User: What is the target, and where does the binder sit?

Model: The target is a pullulanase from Savagea, possibly just one domain of it. The binder, a nanobody, sits across several strands and their neighboring loops, on a surface mixing charged and hydrophobic side chains. All structures and binding effects here are computed, not measured.

User: Here are the starting sequences, each numbered sequentially, with no antibody numbering scheme.

Target: MEIQLKEIERIEDPTGILAGVREEVHFVVRFEDEEDELYRADGIGVRLLIHVDEQAILAHFIYETADGAILQYELDEDELQALYEHYAQNK

Nanobody: QVQLVESGGGLVQAGGSLRLSCAASGFTFSISLTRWYRQAPGKEREWVAAISSSGGSTYYADSVKGRFTISRDNAKNTVYLQMNSLKPEDTAVYYCNVPAWGAPGGFYEYWGQGTQVTVSA

Predicted starting complex, target first:
Amino acid sequence: MEIQLKEIERIEDPTGILAGVREEVHFVVRFEDEEDELYRADGIGVRLLIHVDEQAILAHFIYETADGAILQYELDEDELQALYEHYAQNK
Amino acid sequence: QVQLVESGGGLVQAGGSLRLSCAASGFTFSISLTRWYRQAPGKEREWVAAISSSGGSTYYADSVKGRFTISRDNAKNTVYLQMNSLKPEDTAVYYCNVPAWGAPGGFYEYWGQGTQVTVSA
């Protein structure tokens, strides 16, 4: 899995109630197996919601980079862990 | 209560311009993107443009690149779609869409009711 970190943004809590700092992380990810349903020549978009203090992924979604359509697939635990490690090394 | 309200649609001649607004209110969750979609009668809904929550990243469908511009005013909680050089093929109901992060770890998609854009030849 090839990973490109595109941006990290602080997420503001509109209520002011949620504990802890949250960040949204944007990746473009390209799977190496061209027969994978998530394989795209230009990769797919992945957005993670991170709880910074708990060092945890709270949520994610994946989407087509070409048109922004959200895909109904979820990444597996190993894939999410690889993304978290990439985020942690580059923040 | 979460609401997305589109406005600014109307009838315009080909070559003209319109500016759509999407006003967001009632969100108790952080949003990810704000997106515009459109749907012509008898067709599937088509993505048009997207903007990140900070406004730092913008994305466009090929069919509208160079003609449409998405922007946001976070003080007003409003996203805009400036549509220039309109064509009859742009005729559609335009919808605002927001994926928002839910607690404790999901997300929700919210849709507005839409605003009609009609481009006459």
């Amino acid at each position: 899995m090839e990973i490109q970190l595109k941006e990290i943004e602080r997420i503001e809590d509109p209520t002011g109630i949620l504990a802890g700092v949250r960040e949204e992380v944007h990746f473009v990810v390209r799977f190496e197996d061209e027969e994978d349903e998530l394989y795209r020549a230009d990769g797919i978009g992945v957005r993670l919601l991170i709880h910074v203090d708990e060092q945890a992924i709270l949520a994610h979604f994946i989407y087509e980079t070409a048109d922004g359509a959200i895909l109904q697939y979820e990444l597996d635990e190993d894939e999410l862990q690889a993304l978290y490690e990439h985020y942690a090394q580059n923040k | 209560q979460v609401q997305l309200v589109e406005s600014g649609g109307g009838l315009v001649q080909a070559g003209g311009s319109l500016r759509l607004s999407c006003a967001a209110s009632g969100f108790t969750f952080s949003i990810s993107l704000t997106r515009w979609y459109r749907q012509a009668p008898g067709k599937e809904r088509e993505w048009v443009a997207a903007i990140s929550s900070s406004g730092g990243s913008t994305y466009y469908a090929d069919s509208v690149k160079g003609r449409f511009t998405i922007s946001r005013d976070n003080a007003k909680n409003t996203v805009y779609l400036q549509m220039n050089s309109l064509k009859p093929e742009d005729t559609a109901v335009y919808y605002c869409n927001v994926p928002a992060w839910g607690a404790p770890g999901g997300f929700y998609e919210y849709w507005g009711q839409g605003t009609q854009v009609t481009v006459s030849a």

Rate the first candidate, S53N+G105M, as positive, negative or null for predicted affinity.

Model: Negative, the predictions say. The binder's Ser53 in CDR2 only grazes the target's Glu9 and Ile11, while Gly105 in CDR3 grazes Leu58 and Ala59. Larger side chains may crowd these spots, but the candidate has no reliable pose to inspect.

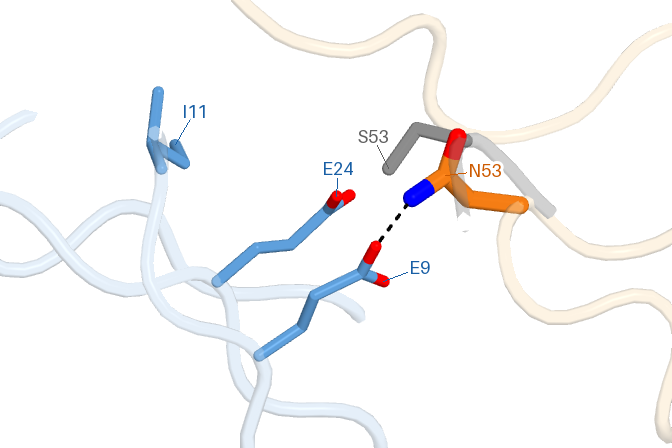
S53N near the target's Glu9, Ile11 and Glu24, with the old side chain gray, the new one orange and target residues blue. The close-ups each come from a single predicted structure, whose polar contacts are dashed; the text counts only contacts that most of the models share.

User: How does F29D+S32F fare against the starting design?

Model: It is predicted to fare worse, with no dependable pose. In CDR1, Phe29 only brushes the target's Pro14, but Ser32 hydrogen-bonds to Glu24 and rests against Phe61. Phenylalanine cannot make that bond, though the new aspartate may also contribute.

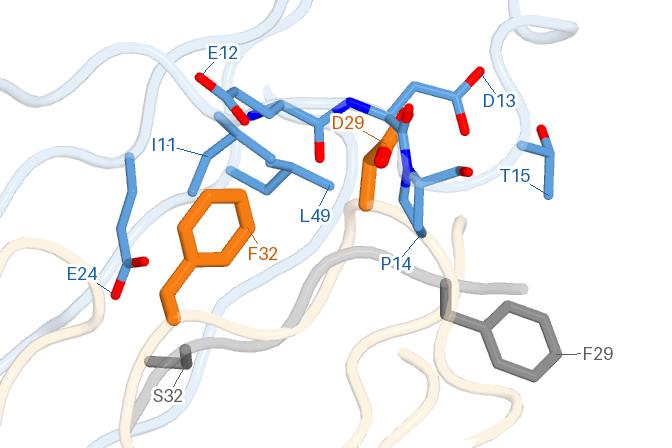
F29D+S32F laid onto the earlier pose, near the target's Pro14 and Glu24.

User: Would W101F+P104V be expected to raise or lower binding?

Model: Lower it, by prediction, and the pose is uncertain. In CDR3, Trp101 lies against the target's Glu24, Arg47, Leu48, Leu49, Ala59, His60 and Phe61, whereas Pro104 just skims Leu58. A smaller ring may underfill that pocket, and losing proline may loosen the loop.

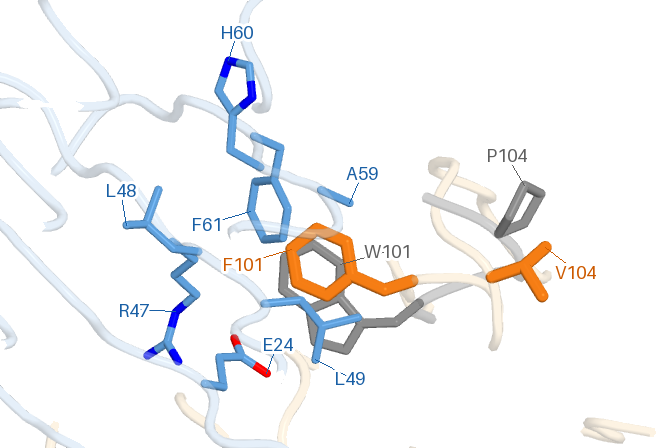
W101F+P104V beside the target's Glu24, Arg47, Leu49 and Phe61.

User: Would one expect S32V+S53M to bind less well?

Model: Yes, weaker binding is predicted, with no trustworthy pose. Valine lacks the hydroxyl that the binder's Ser32 offers the target's Glu24, and methionine adds bulk near Glu9 and Ile11. Either could be responsible.

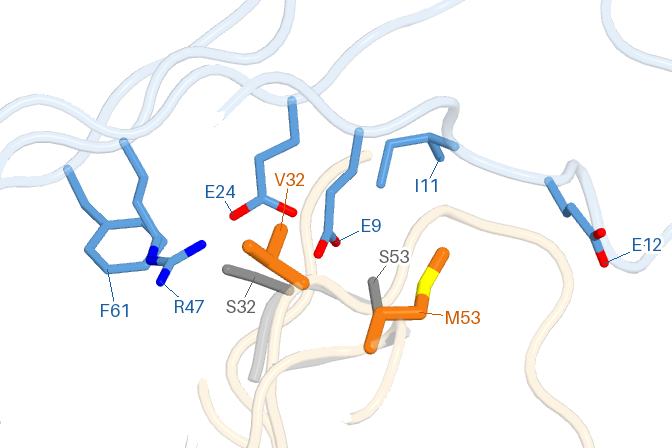
S32V+S53M laid onto the earlier pose, near the target's Glu9, Ile11, Glu24 and Phe61.

User: Should I expect R35Y+P104A to boost binding?

Model: No, expect a decline. Arg35 in CDR1 hydrogen-bonds to the backbone of the target's Gly68 and leans on Ile70. A rigid tyrosine may not reproduce that reach, and alanine removes Pro104's constraint on CDR3. No clear pose emerges to test either idea.

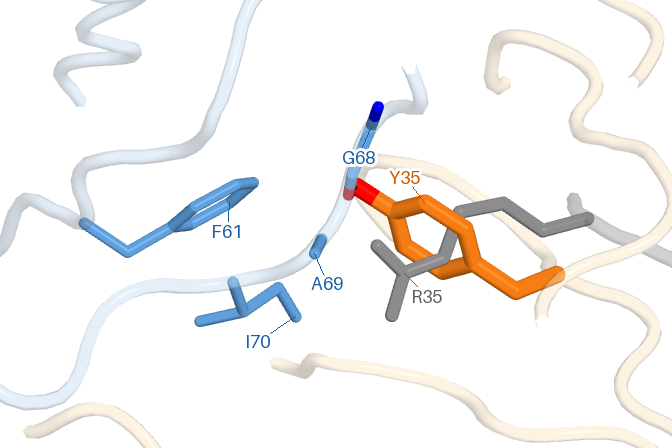
R35Y beside the target's Gly68, Ala69 and Ile70.

User: Could S30E+G106L weaken the interaction?

Model: Yes, it is predicted to, and the pose is unresolved. Ser30 in CDR1 hydrogen-bonds to the backbone of the target's Glu12, so glutamate brings negative charge toward an acidic loop. In CDR3, leucine adds bulk where Gly106 grazes the target's Ala59.

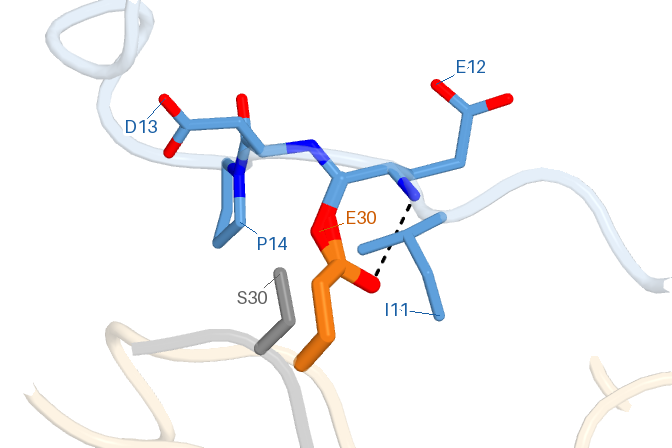
S30E beside the target's Ile11, Glu12, Asp13 and Pro14.

User: How would you rate F29M+G106T for predicted affinity?

Model: Strongly positive in the predictions, making it the best design so far. Like their predecessors, Met29 and Thr106 only brush the target's Pro14 and Ala59, respectively. The gains appear elsewhere: the binder's Ser57 and Trp101 hydrogen-bond to the target's Glu9 and Glu24, and its Tyr59 settles against His26. The loops may be seated better, but neither change can be credited alone.

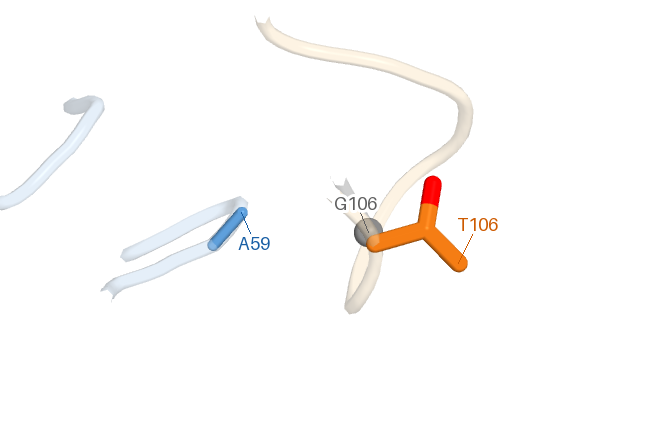
G106T beside the target's Ala59.

User: How does adding P99V compare with the best design so far?

Model: It is predicted to fare better, and is kept. Like proline, Val99 in CDR3 rests on the target's Phe61 and Ile70, and the binder's Ser30 now also meets the target's Ile11. A compact, branched side chain plausibly suits this hydrophobic patch while freeing the backbone from proline's ring.

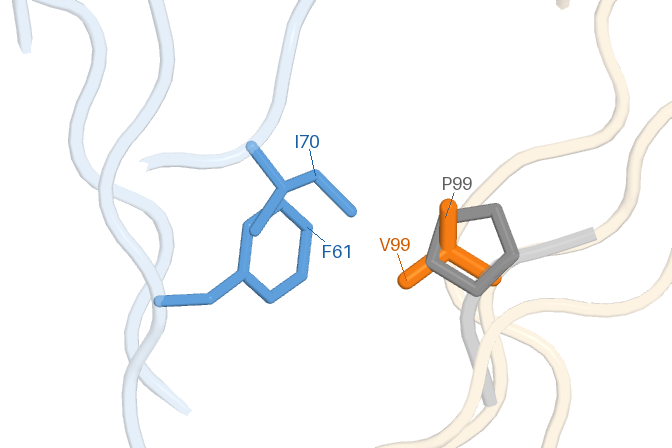
P99V against the target's Phe61 and Ile70.

User: Would F27Y+S53G be expected to raise or lower binding from there?

Model: Raise it, by prediction, so both changes carry forward. Phe27 in CDR1 grazes the target's Pro14 and Ser53 grazes Ile11, while neither replacement keeps a steady contact. The contacts do not explain the gain, though glycine might ease the CDR2 turn.

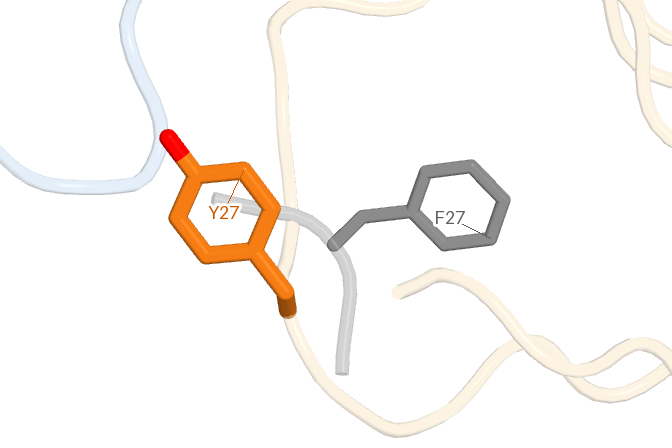
F27Y, with no target residue close enough to be drawn.

User: Is V99R+F107L predicted to bind less well?

Model: Yes, much weaker binding is predicted, with no reliable pose. Val99 and Phe107 in CDR3 both cover the target's Phe61 and Ile70. Arginine brings a long, charged chain to that patch and leucine removes an aromatic face, so both could spoil the fit.

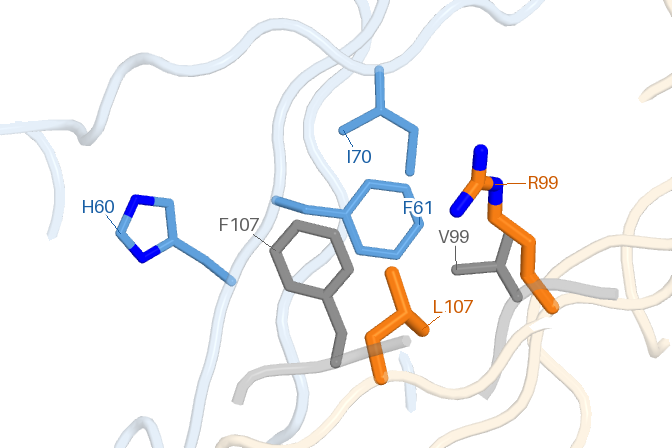
V99R+F107L near the target's His60, Phe61 and Ile70.

User: Should I expect a boost from S57G+W101I?

Model: No, expect a steep decline. Ser57 in CDR2 touches the target's Glu7 and hydrogen-bonds to Glu9 through both side chain and backbone. Glycine lacks its hydroxyl, while isoleucine lacks Trp101's broad ring and its donor for the target's Glu24. The new pose is uncertain.

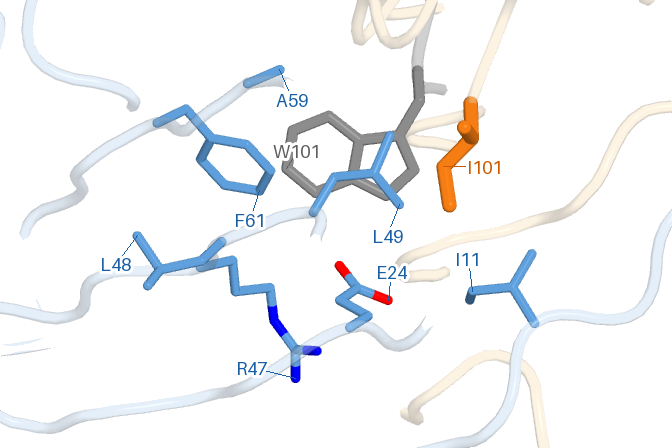
W101I among the target's Glu24, Arg47, Leu49 and Phe61.

User: Could S32Y+S52D weaken the interaction?

Model: Yes, greatly, in the predictions, and the binder adopts a different pose. In place of Ser32's contacts with the target's Glu24 and Phe61, Tyr32 hydrogen-bonds to Asp13 and Arg22 and lies against Pro14, Thr15, Leu18 and Leu49. In CDR2, Ser52 hydrogen-bonds to the target's Glu9, whereas Asp52 merely skims Leu58. Tyrosine's bulk or repulsion between the acids may displace the binder.

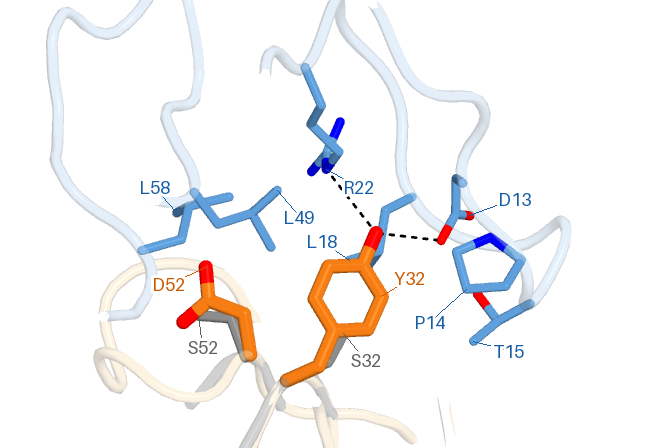
S32Y+S52D with the old binder laid onto the new pose, near the target's Asp13, Arg22 and Leu58.

User: Rate S32E+P104N as positive, negative or null.

Model: Strongly negative, by prediction, with no dependable pose. Glutamate replaces Ser32's hydrogen bond to the target's Glu24 with a likely repulsion. Asparagine also removes the proline beside the target's Leu58, so the cause is not isolated.

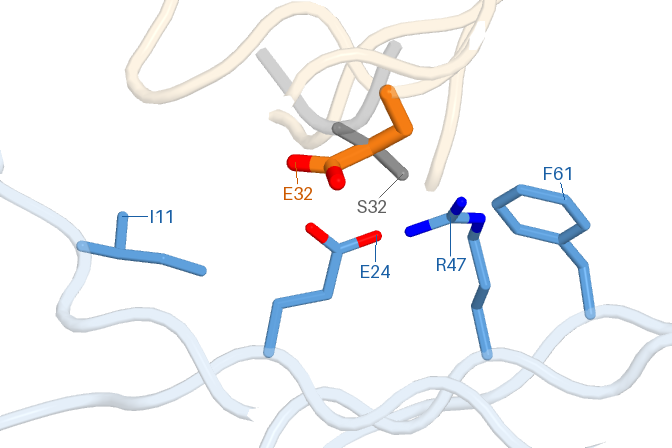
S32E near the target's Glu24, Arg47 and Phe61.

User: How does S57L+Y59Q fare?

Model: Far worse, as modelled. Leu57 loses serine's bonds to the target's Glu9 and only grazes Glu7, His26 and Arg47. Tyr59, also in CDR2, hydrogen-bonds to the target's Glu7 and Arg47 and rests on His26, but Gln59 holds no steady contact. The binder's Glu109 also leaves the target's Ile70. Ser54 settling against Glu9 apparently cannot compensate.

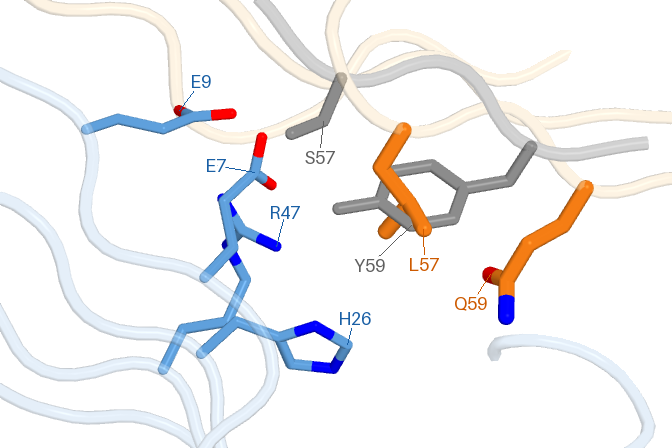
S57L+Y59Q beside the target's Glu7, Glu9, His26 and Arg47.

User: Would S30D+L33F be expected to raise or lower binding?

Model: Lower it sharply, the predictions say. Asp30 trades serine's bond to the target's Glu12 backbone for a salt bridge with Arg22. Phe33 in CDR1 keeps leucine's contact with the target's Arg47 and adds Phe61. However, the binder's Ser57 and Tyr59 lose packing against the target's Glu7, though Ser57 gains a hydrogen bond to it, and Tyr59 leaves His26. The new contacts may come at the expense of CDR2's fit.

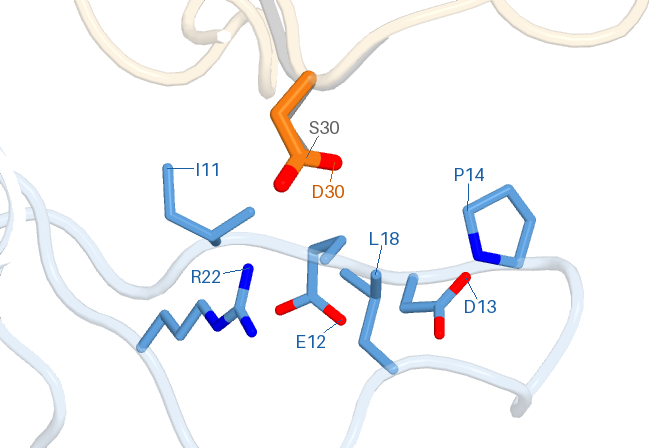
S30D near the target's Glu12, Asp13 and Arg22.

User: Would one expect W101F alone to bind less well?

Model: Yes, far weaker binding is predicted. Phe101 still touches the target's Glu24, Leu49, Ala59, His60 and Phe61, but loses Arg47, Leu48 and the hydrogen bond to Glu24. CDR2 also loses packing on the target's Glu7 and a backbone bond to Glu9, despite a new Ser57 bond to Glu7. This single change suggests the pocket needs tryptophan's larger ring, its NH donor, or both.

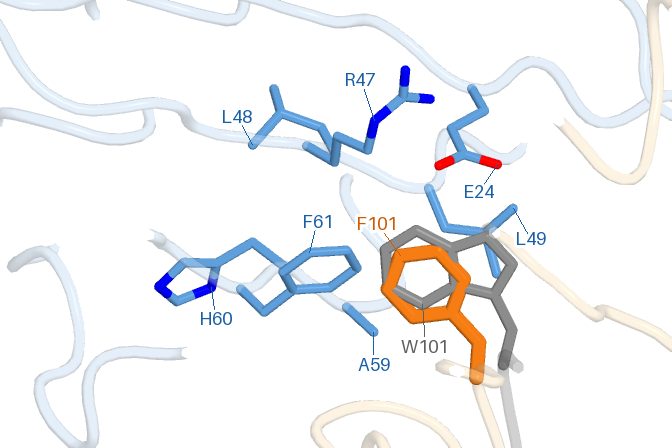
W101F among the target's Glu24, Arg47, Leu48, Leu49 and Phe61.

User: Should I expect S30Y+T106G to boost binding?

Model: No, expect a decline. Tyr30 spreads over the target's Ile11, Glu12, Asp13, Leu18 and Arg22, but lacks serine's bond to the Glu12 backbone. The restored Gly106 grazes the target's Leu58 and Ala59, and the binder's Gly105 loses a backbone-to-backbone hydrogen bond with Leu58. Threonine may steady that stretch, though either change could explain the drop.

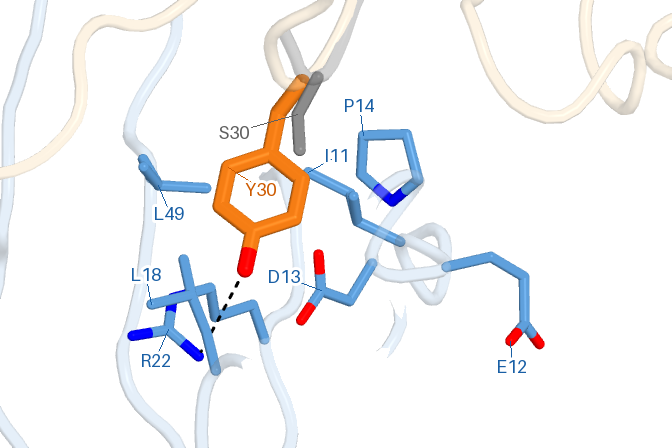
S30Y beside the target's Ile11, Glu12, Asp13, Leu18 and Arg22.

User: Could G105E+F107E weaken the interaction?

Model: Yes, a large loss is predicted, with no clear pose. Gly105's backbone bond to the target's Leu58 may depend on glycine's flexibility, and glutamate is a poor substitute for Phe107 against the hydrophobic Phe61 and Ile70. Both changes also add negative charge facing an acidic target.

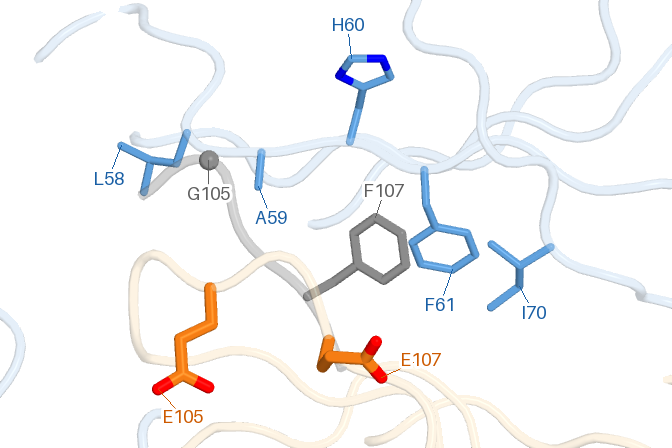
G105E+F107E laid onto the earlier pose, near the target's Leu58, Phe61 and Ile70.

User: What is your rating for W101T+F107W?

Model: Strongly negative for predicted affinity, with no trustworthy pose. Threonine probably leaves much of Trp101's pocket empty. Trp107 might crowd the target's Phe61 and Ile70, where phenylalanine sits, but its own effect is unknown.

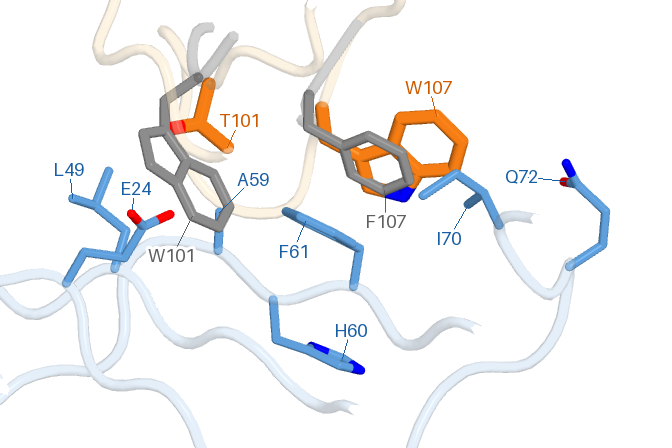
W101T+F107W near the target's Glu24, Leu49, Phe61 and Ile70.

User: Which design comes out best overall?

Model: The one carrying F27Y+F29M+S53G+P99V+G106T, which has a confidently modelled interface and is predicted to bind far better than the start.

Final nanobody: QVQLVESGGGLVQAGGSLRLSCAASGYTMSISLTRWYRQAPGKEREWVAAISGSGGSTYYADSVKGRFTISRDNAKNTVYLQMNSLKPEDTAVYYCNVVAWGAPGTFYEYWGQGTQVTVSA

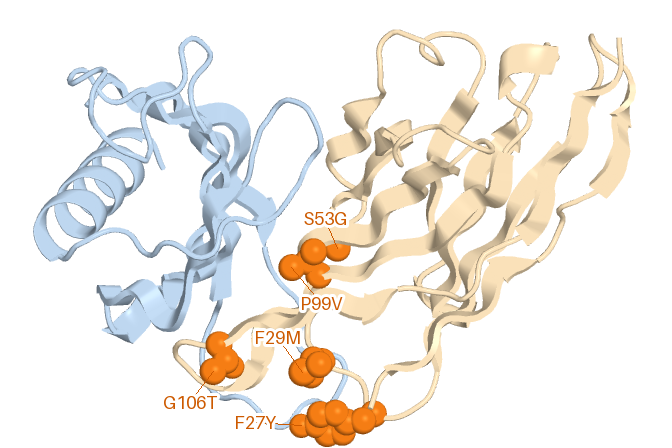
The whole final complex, with the target pale blue, the binder pale orange and the side chains that differ from the start as orange spheres.

User: What does this target want from a binder?

Model: The predictions favor tryptophan at binder position 101, filling the pocket around the target's Arg47, Leu49 and Phe61 while hydrogen-bonding to Glu24. Beside it, they favor compact, hydrophobic Val99 and aromatic Phe107 over the target's Phe61 and Ile70, with Gly105 bonding to the Leu58 backbone.

Toward the acidic residues, they favor small hydroxyl side chains: the binder's Ser30 at the target's Glu12 backbone, Ser32 at Glu24, and Ser52, Ser54 and Ser57 at Glu9. The binder's Tyr59 bridges the target's Glu7 and Arg47, while its Arg35 and framework Tyr37 reach the backbones of Gly68 and Asp67.

The predictions argue against shrinking Trp101, enlarging the interface serines, adding acids near the target's own, or placing charge on the hydrophobic patch, although most of that evidence comes from paired changes. They favor keeping the hydrogen-bonding side chains and adjusting the residues around them, since extra contact alone does not ensure better predicted binding.